Designing a nanobody against BolA

The site on the cell division protein BolA posed a problem of mixed chemistry. Its largely helical surface set leucines and prolines among charged and polar groups, so a binder had to cover greasy patches without stranding their neighbors away from water. The structures and binding effects described here, however plausible, were computed and never measured.

Target sequence: MTSEEIEQLVQDSLDLAEVRVSLEGGHASVIAVSERFADMSRVKKQQLVYGPLKPMITSGELHAVSIKTYTPVEWQRQKKLGMLS

Starting nanobody sequence: QVQLQESGGGLVQAGGSLRLSCAASERTSSILFIGWFRQAPGREREFLAQILWKTGRAYYAESVKDRTTISRDNAKNTVYLEMNNLNADDTGIYFCAALVLDESNPGGFNEYWGQGTQVTVSS

In silico complex, binder last:
């Protein structure tokens, strides 16, 4: 699967505000943005994003997944920090 | 609760095709996807394809994407798997599975599996 296909899978599954995926050697790095994360624990946010990807991890299509979750406000702050570094 | 029933397995000649059905017991908007998996003797269960319930978009394992089609018939609550150019390595038990949002626990999912259907490819 391509990174764009993984983005589309997560986006279609969860109806998030934004999803970004980079894929390197079977390791997917996922950024997920949604207001729904504001009231969720760290573990629950991880589990929510992981769910749609689980079949590909158990089959070996993906070797590992790293997930970062943000609210839209947090994401805008994170992007500004990245521009300054 | 979602119950899944596979059908369409059996003996198939090498070079032939299979068409499997997975009937879901109820319509539910909480289903994220229905997928197909297979397991050969002595091997781990292998993902083949999945279809998003909301959009109908299909996703395929790289190893089979050139000869495999997953589709759905919403009127019958049924998902189909077609696979062409079968060979002996395609022998195994084929399972459908559904991933469903847990309505009582946001962030949680429930997995439901069918009983499996045997496909045997003769050479």
């Amino acid at each position: 699967m391509t990174s764009e296909e993984i983005e589309q899978l997560v986006q279609d599954s969860l109806d998030l505000a934004e999803v970004r995926v980079s894929l390197e050697g079977g390791h997917a790095s996922v950024i997920a943005v949604s207001e729904r994360f504001a009231d969720m624990s760290r573990v629950k946010k991880q589990q929510l994003v992981y769910g749609p990807l689980k079949p590909m991890i158990t089959s070996g299509e993906l070797h590992a997944v790293s997930i970062k979750t943000y609210t839209p406000v947090e994401w805008q702050r994170q992007k500004k920090l990245g521009m300054l570094s | 609760q979602v119950q899944l029933q596979e059908s369409g397995g059996g003996l198939v000649q090498a070079g032939g095709s299979l068409r499997l059905s997975c009937a879901a017991s109820e319509r539910t908007s909480s289903i994220l996807f229905i997928g197909w998996f297979r397991q050969a003797p002595g091997r781990e269960r292998e993902f083949l394809a999945q279809i998003l319930w909301k959009t109908g978009r299909a996703y395929y394992a790289e190893s089979v994407k050139d000869r495999t089609t997953i589709s759905r018939d919403n009127a019958k609550n049924t998902v189909y798997l077609e696979m062409n150019n079968l060979n002996a390595d395609d022998t195994g038990i084929y399972f459908c599975a559904a991933l469903v949002l847990d309505e009582s626990n946001p962030g949680g999912f429930n997995e439901y599996w069918g009983q499996g259907t045997q496909v045997t490819v003769s050479s």

Numbering ran sequentially along each chain, with no antibody scheme. Each step made one swap in the working design, the best binder so far, and was judged against it. The starting nanobody could not be placed reliably on the target.

The first step swapped F to W at position 109, in the CDR3 loop. Engagement with the target was predicted to intensify. A defined pose emerged, with W109 lying against target L14, L48, G51 and P52 and hydrogen bonding to the backbone of Q47 and L48. Tryptophan offers a broader ring than phenylalanine and a hydrogen bond donor, which probably suited this patch. The swap was kept.

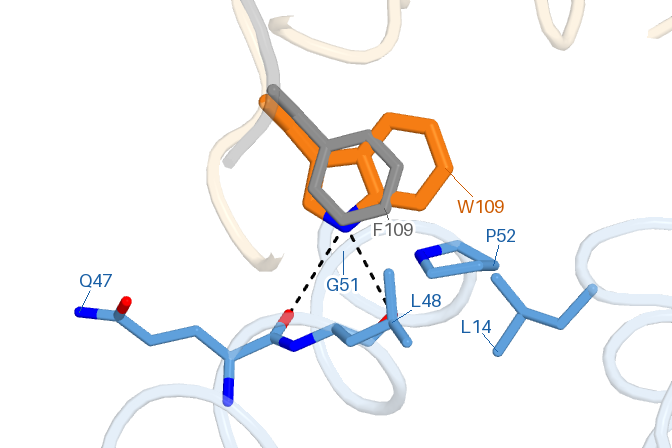
F to W at position 109, near target L14, Q47, L48, G51 and P52, with the old side chain gray, the new one orange and target residues blue. Each close-up shows one of several predicted models, with close polar atoms joined by dashes; some don't hold up in repeat predictions, and the text doesn't count them.

Next came F to Y at position 33, in CDR1. Were the binder to take it on, no real change in binding would be expected. The ring moved from target P52 to P55, and some packing formed elsewhere, but binder R57 and Y59 lost their bonds to target D12. Gains and losses seemingly cancelled, and F33 stayed.

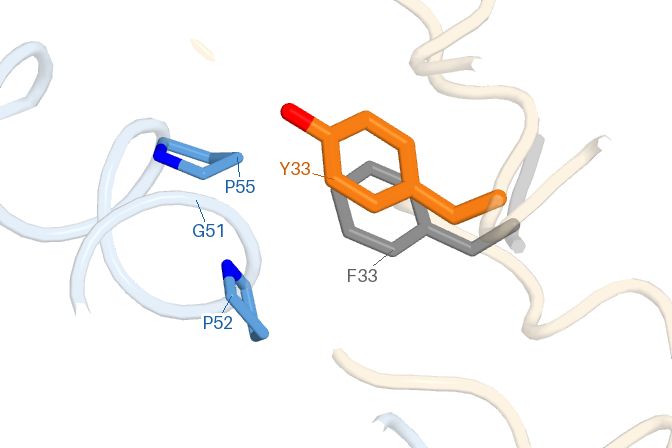
F to Y at position 33, with target G51, P52 and P55.

With I to M at position 34, also in CDR1, predicted binding went down. I34 had made no lasting contact with the target, yet the variant had no dependable pose. Contacts did not explain this, though isoleucine may have supported the nanobody's own structure. It was retained.

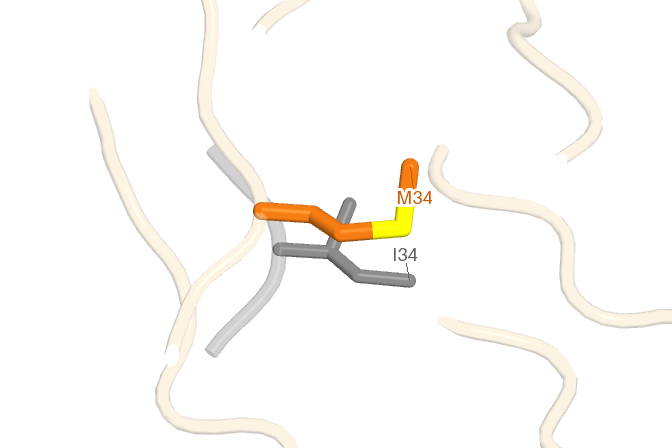
I to M at position 34, with no target residue near enough to draw.

After L to N at position 32, in CDR1, modelled engagement strengthened. Leucine had rested on target S13 and P52, whereas asparagine only grazed S13. Elsewhere, binder K65 gained a salt bridge to target E5, and binder E62 drew away from the like charge of target E61, although other contacts were lost. The benefit may therefore have been indirect. N32 joined the working design.

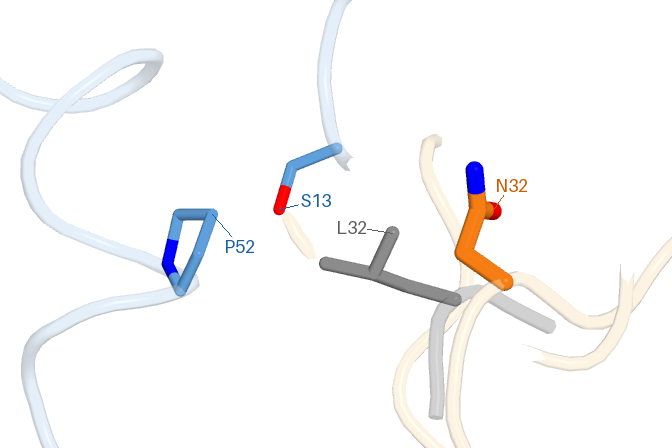
L to N at position 32, with target S13 and P52.

Swapping L to Q at position 99, in CDR3, brought a large predicted improvement. Leucine had hardly reached target G51 and P52, but glutamine hydrogen bonded to the backbone of G51. Glycine leaves its backbone accessible, which probably favored a polar partner. Binder N32 also gained a hydrogen bond to target S13, and binder F33 shifted from target L9 and S13 to P55. Q99 was carried forward.

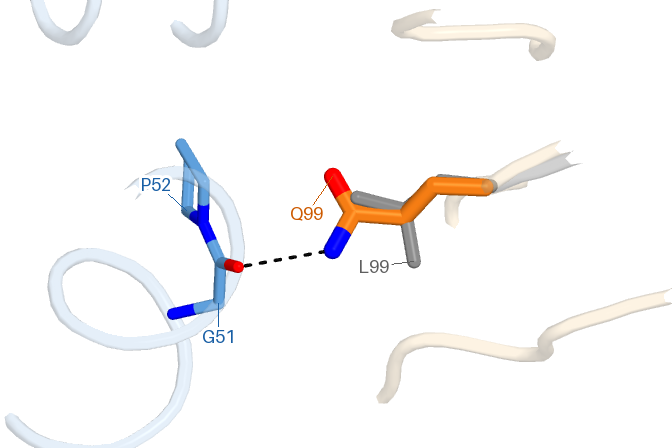
L to Q at position 99, with target G51 and P52.

On N to Q at position 32, computed binding fell sharply. Asparagine had nestled against target S13 and hydrogen bonded to it, while glutamine merely brushed it. Binder F33 slid back from target P55, and binder L52 and T55 lost their packing on target L9 and D12. One extra methylene apparently put the same amide out of register, so N32 stayed.

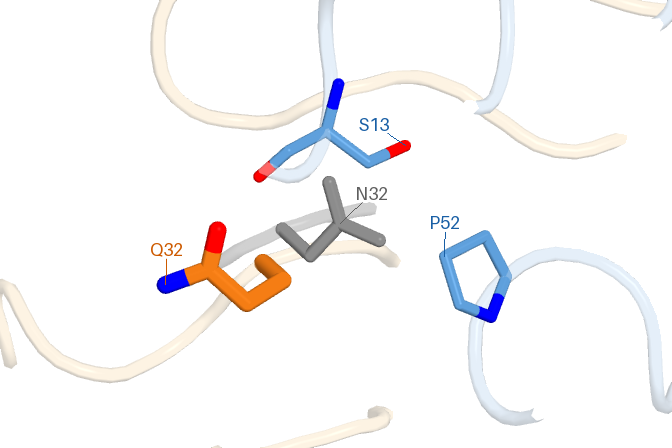
N to Q at position 32, with target S13 and P52.

The variant with F to N at position 33 was predicted to engage more weakly. Phenylalanine had covered target P55, and asparagine found no steady partner. Aromatic faces pack well against proline rings, a fit that a small amide presumably could not replace. The swap was dropped.

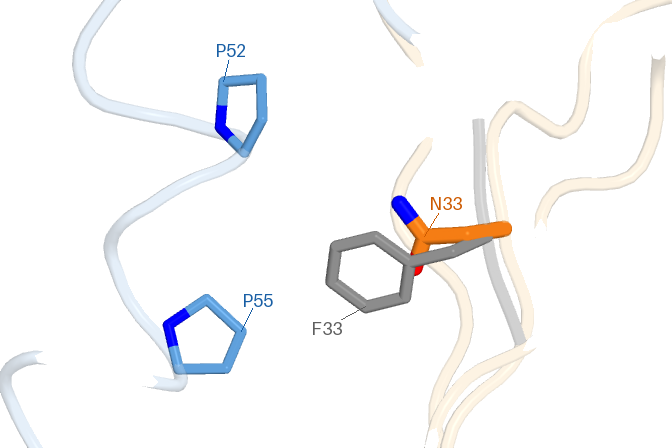
F to N at position 33, with target P52 and P55.

Making the swap E to D at position 111, in CDR3, left expected binding much the same. Both acids formed a salt bridge with target K54, whose long, flexible side chain could probably accommodate either length. The working design kept E111.

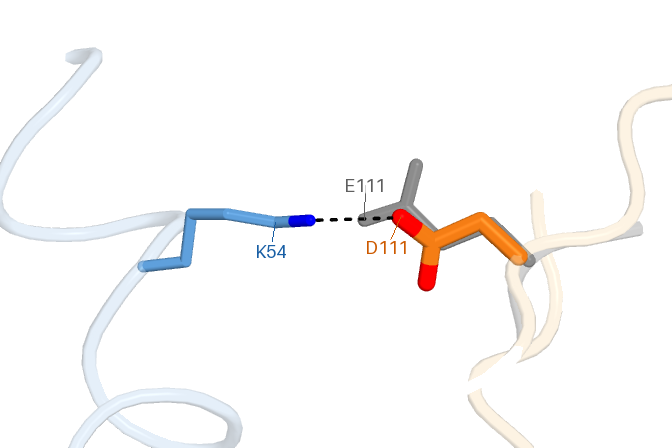
E to D at position 111, with target K54.

When F to Y at position 33 was tried on the updated working design, predicted binding stayed put. Both rings sat on target P55. Together with the asparagine result, this suggested that the ring mattered and the hydroxyl added little. F33 remained.

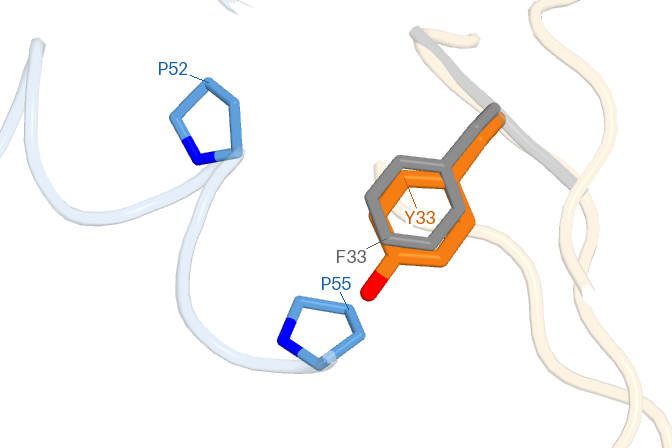
F to Y at position 33, with target P52 and P55.

With L to Y at position 101, in CDR3, modelled engagement held steady. Leucine had skimmed target R36 and L48, and tyrosine packed properly against L48, but binder P106 came off target M40. The larger ring seemed to trade one contact for another, and it was not adopted.

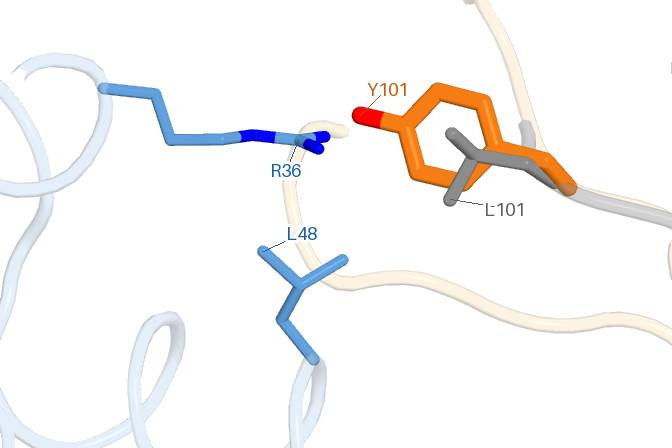
L to Y at position 101, with target R36 and L48.

Were the binder to carry I in place of N at position 32, a loss of binding would be expected. Isoleucine still packed on target S13 but could not hydrogen bond to it, and binder F33, L52 and T55 shifted much as they had with glutamine. Asparagine had now outdone leucine, glutamine and isoleucine, suggesting a need for both shortness and polarity. It stayed.

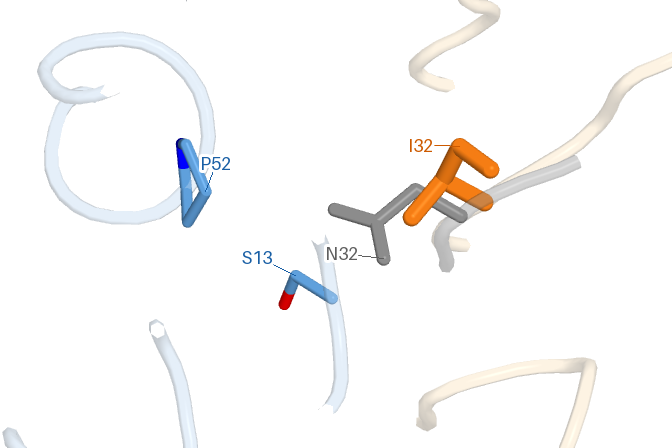
N to I at position 32, with target S13 and P52.

For G to D at position 107, in CDR3, computed binding barely moved. Both residues touched target Q47 and L48 only lightly. Binder E103 gained a backbone hydrogen bond to target K44 as binder N105 lost its own bond there, and binder P106 and W109 each gave up a contact. The loop apparently rearranged without net benefit, and G107 was retained.

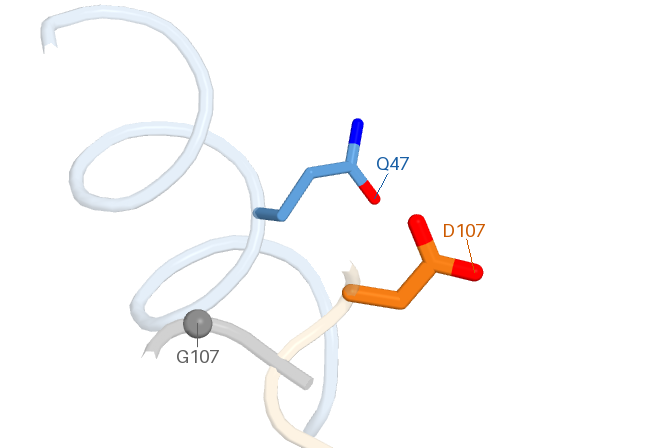
G to D at position 107, with target Q47 and the old binder laid onto the new pose.

After R to E at position 57, in CDR2, predicted engagement faded steeply. Arginine had lain against target Q8 and formed a salt bridge with D12, whereas the variant could not be placed with confidence. Reversing the charge probably turned attraction to D12 into repulsion. R57 stayed.

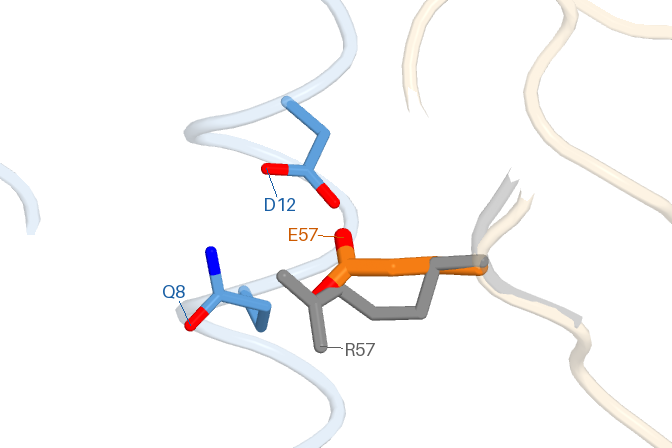
R to E at position 57, with target Q8 and D12 and the variant laid onto the earlier design's pose.

Swapping L to F at position 52, in CDR2, improved expected binding. Phenylalanine kept leucine's contacts with target L9, D12 and S13 and also reached P52. Binder F33 gained packing on that proline too, and binder R57 on target D12, though two contacts elsewhere lapsed. The broader ring probably filled the space between these target residues more completely. F52 entered the working design.

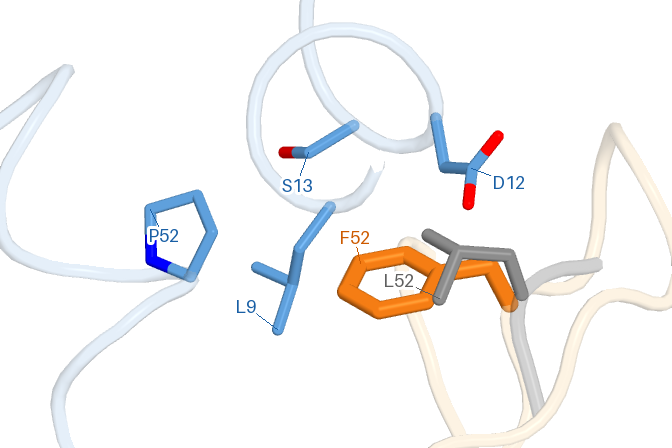
L to F at position 52, with target L9, D12, S13 and P52.

With Y to T at position 59, in CDR2, modelled binding dropped a long way. Tyrosine had packed on target L9 and hydrogen bonded to both its backbone and D12. Threonine touched only target M56, and binder F33, F37 and F52 each lost a contact. Although it also has a hydroxyl, threonine was presumably too short to reach the same partners. Y59 was kept.

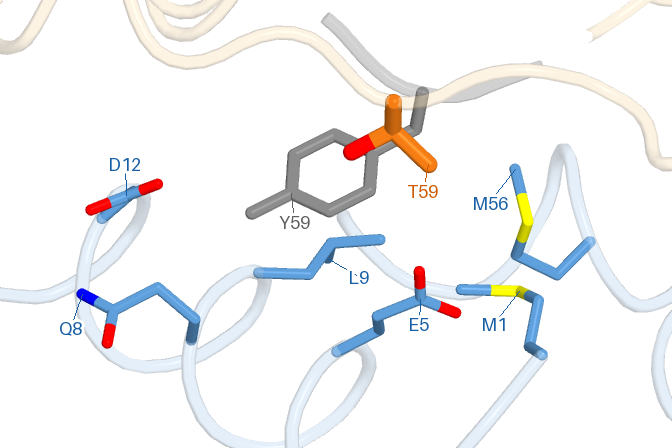
Y to T at position 59, with target M1, E5, Q8, L9, D12 and M56.

The variant with Q to I at position 50, in CDR2, was predicted to engage less well. Glutamine had only fleeting contact with target L9, P52, P55 and M56. Isoleucine packed on M56, but binder F52 left target P52 and binder T55 lost its hydrogen bond to target D12. The branched side chain may have disturbed its neighbors, and Q50 remained.

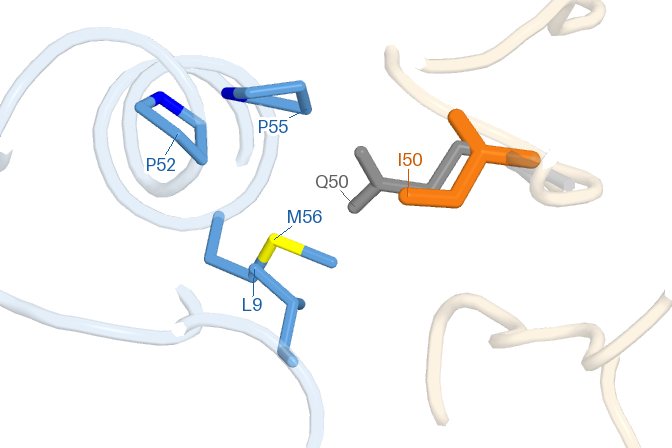
Q to I at position 50, with target L9, P52, P55 and M56.

The best design overall carried W109, N32, Q99 and F52. It had a confidently modelled interface and far better predicted binding than the start.

Final nanobody sequence: QVQLQESGGGLVQAGGSLRLSCAASERTSSINFIGWFRQAPGREREFLAQIFWKTGRAYYAESVKDRTTISRDNAKNTVYLEMNNLNADDTGIYFCAAQVLDESNPGGWNEYWGQGTQVTVSS

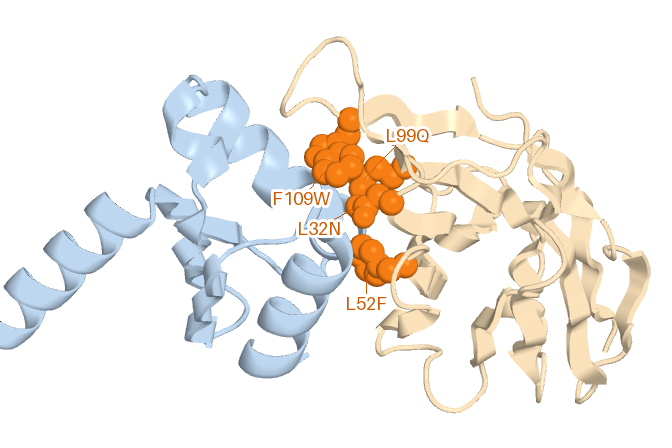
The whole final complex, with the target pale blue, the binder pale orange and side chains that differ from the start as orange spheres.

The predictions favored aromatic rings over the target's leucines and prolines: binder W109 on L14, L48 and P52, F52 on L9 and P52, and F or Y at position 33 on P55. Framework F37 and F47 also covered target P55, though neither was varied. Around these rings, the predictions favored well-placed polar groups: binder Q99 for the backbone of target G51, a short N32 for S13, and R57 and Y59, alongside T55, for D12. Either acid at binder position 111 suited target K54, while the swaps at 101 and 107 made little difference.

The predictions argued against a negative charge at binder position 57, small side chains at 33 or 59, a longer or greasy one at 32, and methionine at 34. Added hydrophobic contact, as with isoleucine at 50, was not favored when it came at the cost of neighboring interactions.